The binder covers a mostly helical surface of FAM136A from Thalassiosirophycidae, where hydrophobic and polar side chains lie beside a short connecting loop and a stretch near the N-terminus.

Target sequence: MADIQSKVNGLTSKIEGELKTLVDEVERLKLRPVGKQMHICIVDCYNKAGKSGRKEVLEQCQQQCQIPYQTAASVTQNEIAQFQNRLNSSMGQCSNDVQGMVTPEIASNERKMQKLENDLLKCIQGAINKSRDGLKPMRQRIESQMS

Starting nanobody (VHH): QVQLVESGGGLVQPGGSLRLSCAASGFSSGGIIVLLMGWFRQAPGQGLEAVAAINIVSGKTYYADSVKGRFTISRDNSKNTLYLQMNSLRAEDTAVYYCAALTLNLQAEEFLKLYWGQGTLVTVSS

The two are predicted to dock like this:
């Protein structure tokens, strides 16, 4: 019994760690260089404006510089949210499948109850493993927005 | 605290009727989903028999062949109470009747857990 919950906790911790590592690598290796170019662009806006440039032109220049970074960060955040939603939905489907299988005969039989418990664990393991397969395509989609 | 409390048992003549009630409480804790509620019975010297059940999500009902057509399970969602209407009672229906609830909680040490009430005695005798 405690072994089943421990296995689920281990699997969810592992996929969450893998997601965190992916996000950290994307930030450091891909998003951070875009942020650097944003700041270089902004510095250039100030250089062009000097002391005589109009305030409105300087502000518009700065706003344009920020768009590539804002777009890349928004795509990254959206992809992470979609990944988490898909994972939660997949595990929730396991719960729904069990709801459709339950009968009083199963509920009153210890072996059938244990089998149902094991099937639920296998379903959750499968959902987590399938979601992990999505990490690489997700990274590719995020990185494609930074080229 | 999940708690099931039965009432409505007693002595009745063959052909008579009784209505059992089961008051349920404590199922509103986060993460607990009630899958099935039902009635089981145990006659003296006999094993436990599933009498009637209702799947809480689908509403599908189940009846033992021995009670089909005579017993009706129902639920009052507003009172969180499960009922068993027992008609055309026979001597062989004499037993202790237990309310039971099967729950699912993915946050618990056991995902699936069956809760039992204390039982209520039904005696069918002349």
């Amino acid at each position: 019994m405690a072994d089943i919950q421990s296995k689920v906790n281990g699997l969810t911790s592992k996929i969450e760690g893998e997601l965190k590592t992916l996000v950290d690598e994307v930030e450091r290796l891909k998003l951070r260089p875009v942020g650097k170019q944003m700041h270089i662009c902004i510095v250039d806006c100030y250089n062009k404006a000097g002391k005589s440039g109009r305030k409105e032109v300087l502000e518009q220049c700065q706003q344009q510089c920020q768009i590539p970074y804002q777009t890349a960060a928004s795509v990254t955040q959206n992809e992470i949210a979609q990944f988490q939603n898909r994972l939660n939905s997949s595990m929730g489907q396991c719960s729904n499948d069990v709801q459709g299988m339950v009968t009083p005969e199963i509920a009153s039989n210890e072996r059938k109850m244990q089998k149902l418990e094991n099937d639920l664990l296998k379903c959750i393991q499968g959902a987590i493993n399938k979601s992990r397969d999505g990490l690489k395509p997700m990274r590719q989609r995020i990185e494609s927005q930074m080229s | 605290q999940v708690q099931l409390v039965e009432s409505g048992g007693g002595l009745v003549q063959p052909g008579g009727s009784l209505r059992l009630s089961c008051a349920a409480s404590g199922f509103s804790s986060g993460g607990i989903i009630v899958l099935l509620m039902g009635w089981f019975r145990q006659a003296p010297g006999q094993g436990l028999e599933a009498v009637a059940a209702i799947n809480i999500v689908s509403g599908k009902t189940y009846y033992a062949d021995s009670v089909k057509g005579r017993f009706t399970i129902s639920r009052d969602n507003s009172k969180n109470t499960l009922y068993l209407q027992m008609n055309s009672l026979r001597a062989e229906d004499t037993a202790v009747y237990y309310c039971a609830a099967l729950t699912l909680n993915l946050q618990a040490e056991e995902f699936l857990k069956l809760y039992w009430g204390q039982g209520t005695l039904v005696t069918v005798s002349s």

All structures here, and all gains and losses in binding, were computed rather than measured. Numbering runs sequentially along each chain, not by an antibody scheme. Every change was made in the binder, on the best design so far (the incumbent).

With Y62V/L102V/L114E, predicted association with the target deteriorated sharply. Y62 in CDR2 had rested against target T103 and P104, while in CDR3, L102 had met target V102 and M113 and L114 had grazed target A107. The variant could not be placed reliably. The shorter valines may have left gaps around the target loop, though no single change could be blamed.

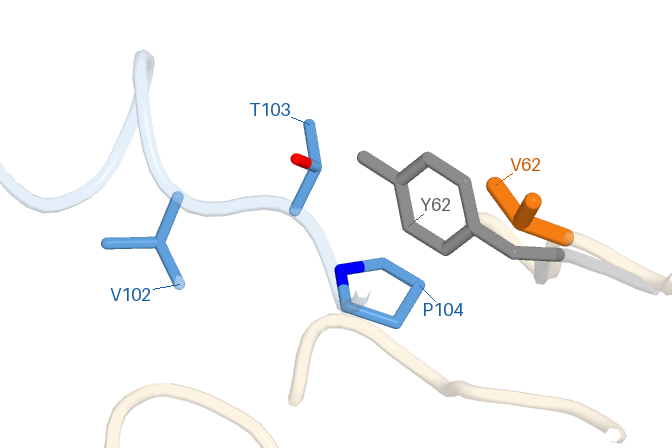
Y62V overlaid on the incumbent's pose near target V102, T103 and P104, with the old side chain gray, the new one orange and target residues blue. Here and below, any dashes link polar atoms that lie close in one sampled model; the description keeps to bonds found in a majority of the models.

Once L36I/L114F was in the sequence, predicted affinity was much lower. L36 in CDR1 had lain against target P104, and no dependable binding mode remained. Isoleucine branches closer to the backbone than leucine, and phenylalanine adds bulk near target A107, so shape may have mattered more than hydrophobicity.

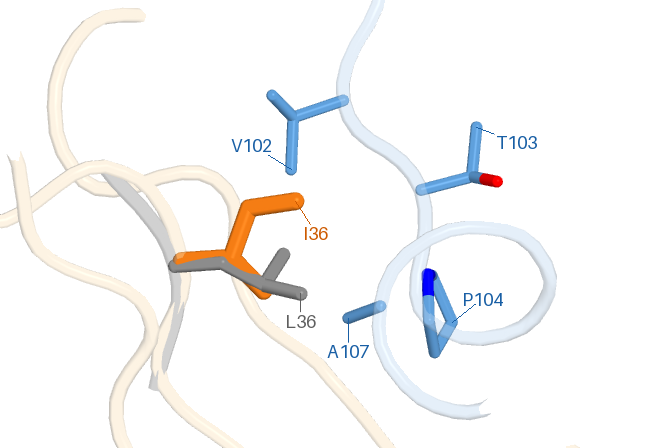
L36I overlaid on the incumbent's pose, beside target V102, T103, P104 and A107.

From what the model said, E109F/L112R likely diminished binding greatly. In CDR3, E109 had only brushed the target's N-terminus and E117, but L112 had contacted target M113 and L116 and made a backbone hydrogen bond to E117. The new pose was uncertain. Putting a charge against those hydrophobic side chains was a plausible cost.

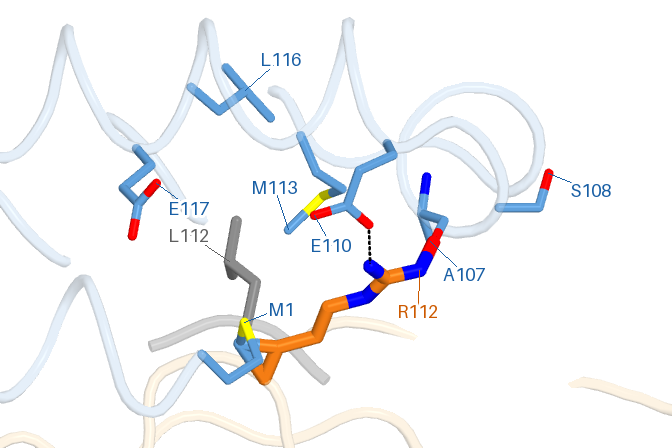
L112R among target M113, L116 and E117.

With L104I/E109W, modelled association seemed to deteriorate. L104 in CDR3 had leaned on target S95, and neither replacement had trustworthy contacts. Altered branching or the large indole could have disturbed the loop.

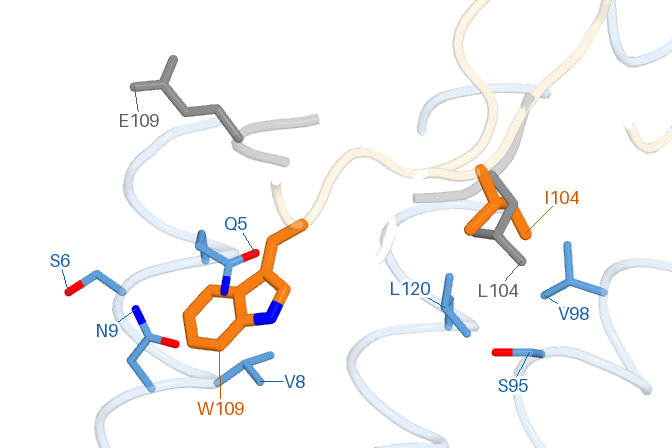
L104I/E109W overlaid on the incumbent's pose, with target Q5, V8, S95 and L120.

Once L102F/L104S was in place, computed affinity was lower. The model settled on no clear arrangement. Phenylalanine may have crowded target V102 and M113, while serine offered little of the surface that leucine had presented to target S95.

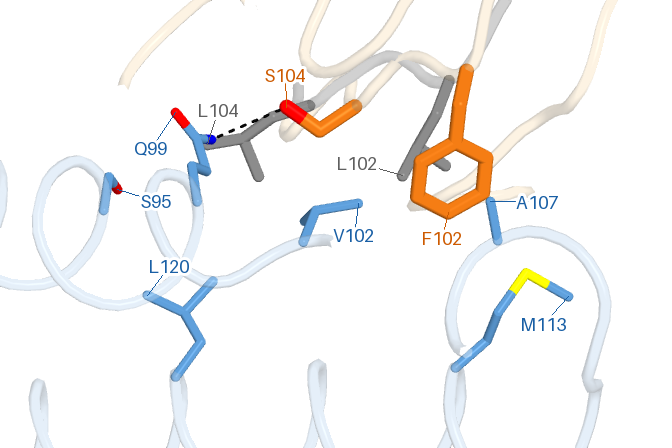
L102F/L104S near target S95, V102 and M113.

According to the model, L35T/A108H/E110Y likely weakened binding. L35 in CDR1 had covered target Q99 and V102, whereas the two CDR3 residues had been peripheral, A108 near target Q5 and E110 near target M1 and E117. Without a reliable pose, the loss of leucine's packing was only a reasonable suspect.

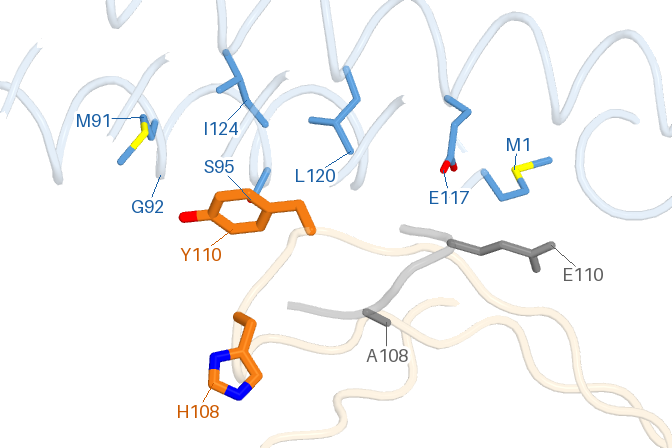
A108H/E110Y overlaid on the incumbent's pose, with target M1, S95, E117 and L120.

With A53V/L106H, predicted association fell steeply. A53 in CDR2 had sat against target P104, and L106 in CDR3 against target L120 and I124. No convincing complex emerged. Valine may have been too large beside the proline, or histidine too polar for the helix face. The starting design was still the incumbent.

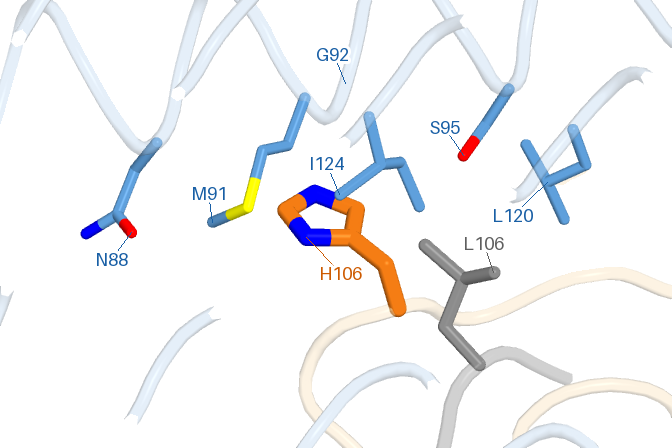
L106H near target M91, S95, L120 and I124.

Once V57N/Q107N/E110R was in the sequence, predicted affinity was higher, and this variant became the incumbent. The binder's E110 had placed a negative charge near target E117. Arginine instead formed salt bridges with target E110 and E117 and lay along the latter. N107 made a backbone hydrogen bond to target Q5, which glutamine had only skimmed, while N57 in CDR2 kept less contact with target Q99 than valine had. Binder L36 also gained target T103, and L112 gained target E117. Charge complementarity was an appealing explanation, but the three changes were not separated.

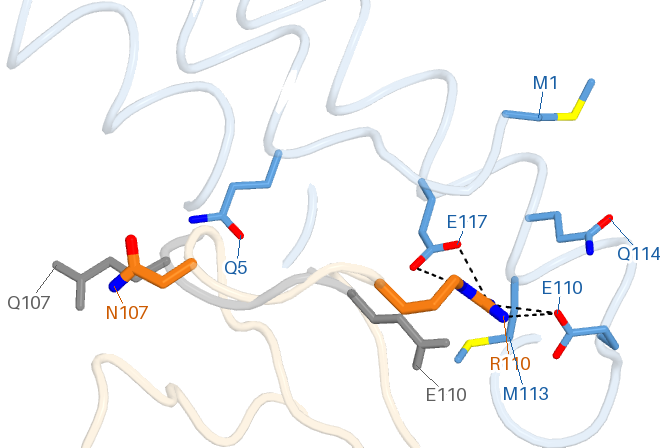
Q107N/E110R with target Q5, E110 and E117.

The model indicated that L102W/R110N likely cut binding severely. Neutral asparagine could not retain the salt bridges to target E110 and E117, and tryptophan may have overfilled leucine's place by target V102 and M113. The pose was too uncertain to confirm either idea.

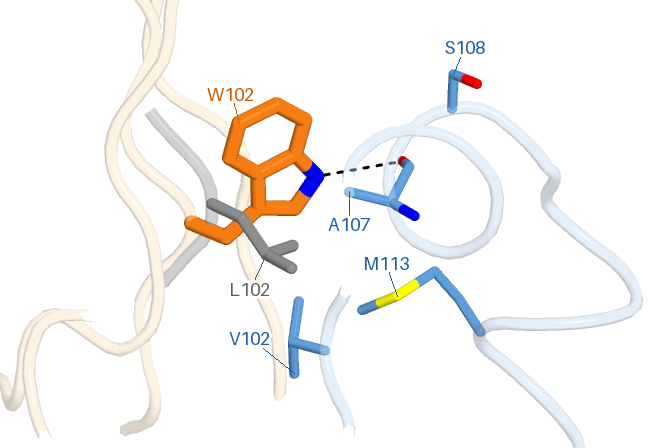
L102W beside target V102, A107, S108 and M113.

With L35K/N57Y, computed association seemed far poorer. Lysine put a charge where leucine had met target Q99 and V102, and tyrosine added a large ring where asparagine had lightly touched Q99. Either could have spoiled the fit, and no credible placement was found.

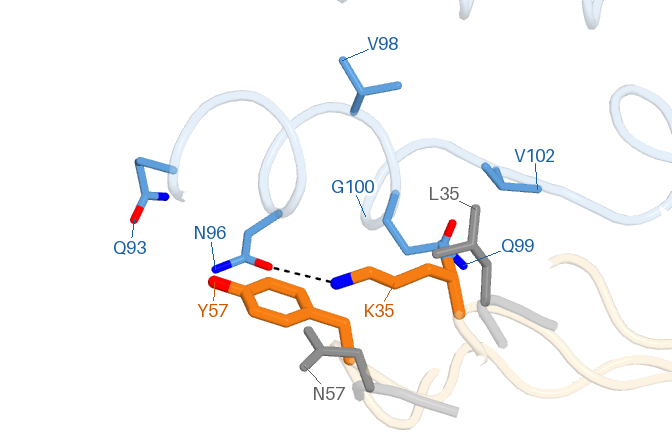
L35K/N57Y around target N96, Q99 and V102.

Once A108L/R110T was introduced, expected affinity was much lower. Threonine gave up arginine's pairing with the target glutamates, and leucine enlarged a residue that had scarcely reached target Q5. With no secure pose, lost charge and added bulk could not be told apart.

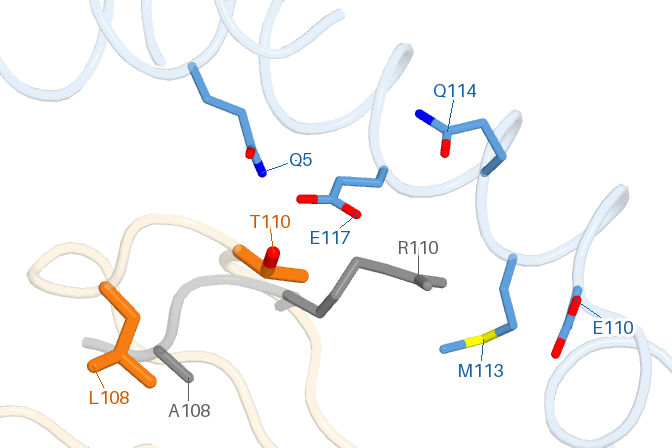
A108L/R110T near target Q5, E110 and E117.

From what the model said, I33R/R110Y likely enhanced binding, and both changes were carried forward. I33 in CDR1 had hardly reached target Q99, whereas arginine hydrogen-bonded to target N96 and Q99, whose amides suit a long donor side chain. Binder L35 and N55 gained hydrogen bonds to target Q99 too. Y110 lost the salt bridges and only grazed target E117, and binder L112 lost contact with target M113. The polar gains may have outweighed those losses. Evidently the salt bridges were dispensable here, and the earlier variant containing Y110 may have suffered from its other changes.

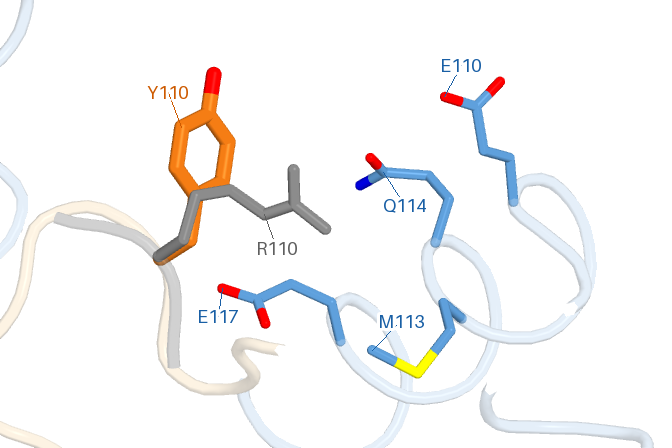
R110Y beside target E110, M113, Q114 and E117.

With N107Q/L114T, predicted association improved, giving a new incumbent. N107 had by then been only marginally in contact with target Q5, and the restored glutamine hydrogen-bonded to target S6. T114 kept leucine's packing against target A107 and added a hydrogen bond to its backbone, which a small hydroxyl-bearing side chain is well suited to do. Around the target loop, binder L36 gained V102, framework F40 gained P104, and Y62 traded packing on T103 for a hydrogen bond to the V102 backbone. Binder F111 lost target I4. Either change could have driven the improvement.

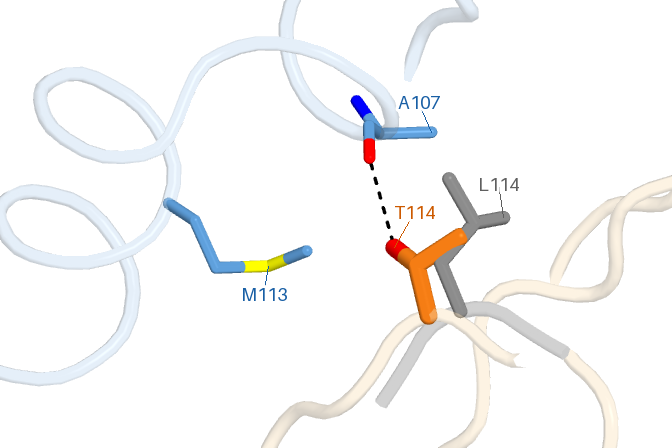
L114T with target A107 and M113.

Once L35F/L102Q/F111A was in the sequence, modelled affinity was far lower. F111 in CDR3 had spanned target K7, V8, E117, L120, L121 and I124, a surface alanine could hardly cover. Glutamine also brought polarity to target V102, A107 and M113, and phenylalanine added bulk by target Q99. The variant had no well-defined pose, perhaps because several hydrophobic contacts were disturbed together.

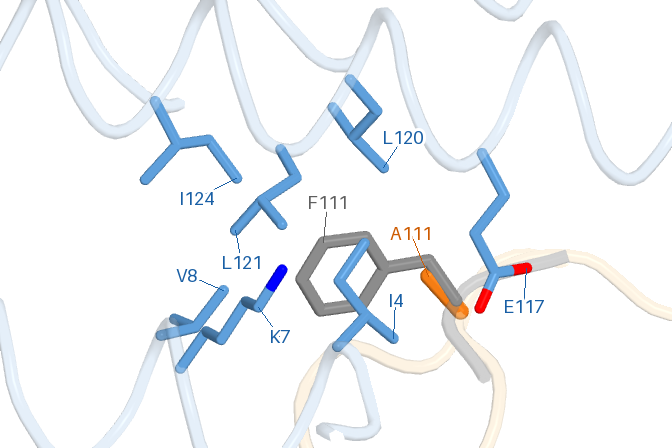
F111A among target K7, V8, E117, L120, L121 and I124.

By the model's estimate, L104H/Q107K likely diminished binding greatly. L104 had rested on target S95 and Q107 had hydrogen-bonded to target S6, but neither replacement held a consistent contact. Binder L106 lost target V8, and E109 and F111 lost their contacts with target K7, although F111 regained target I4. This suggested that CDR3 had loosened its hold on the N-terminal stretch.

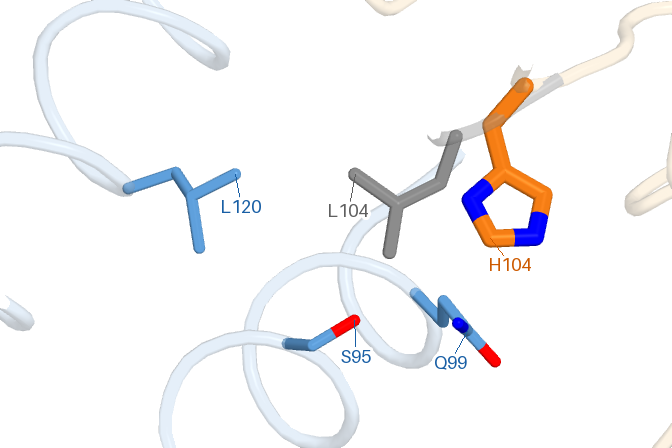
L104H near target S95, Q99 and L120.

The best design overall was therefore the incumbent left by N107Q/L114T, which differed from the start by I33R/V57N/E110Y/L114T. Its predicted binding was far better than the start's, with moderate confidence in the modelled interface.

Final sequence: QVQLVESGGGLVQPGGSLRLSCAASGFSSGGIRVLLMGWFRQAPGQGLEAVAAININSGKTYYADSVKGRFTISRDNSKNTLYLQMNSLRAEDTAVYYCAALTLNLQAEYFLKTYWGQGTLVTVSS

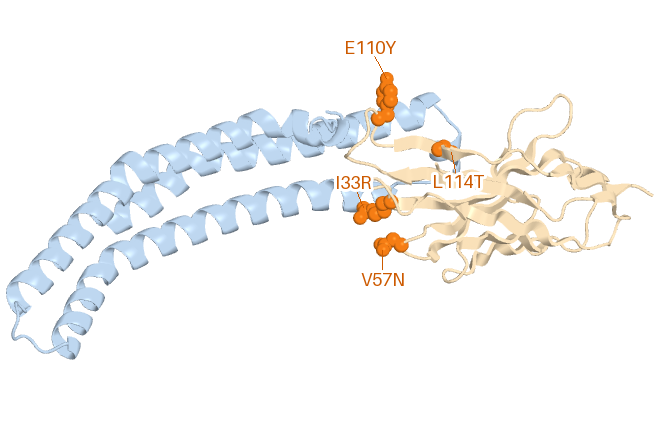
The whole final complex, with the target pale blue, the binder pale orange and the I33R/V57N/E110Y/L114T side chains as orange spheres.

For this target, the predictions favored closely fitted hydrophobic side chains edged by hydrogen bonds. In CDR3, that meant aromatic F111 between target V8 and the helix carrying L120 and I124, plus leucines at binder positions 102, 104, 106 and 112. Target Q99 through P104 was held by binder L35, L36, small A53, N55 and aromatic Y62, with support from framework F40. At the edges, the favored binder residues were polar: Q107 toward target S6, T114 toward target A107, and N57 and R33 near target Q99, although R33's hydrogen bonds were not among the final contacts. Binder position 110 accommodated arginine or tyrosine beside target E117.

The predictions disfavored variants that shrank F111 or Y62, or that replaced the central leucines with charged, polar, aromatic or β-branched residues. Because every variant combined changes, these preferences are firmer as a pattern than at any one position.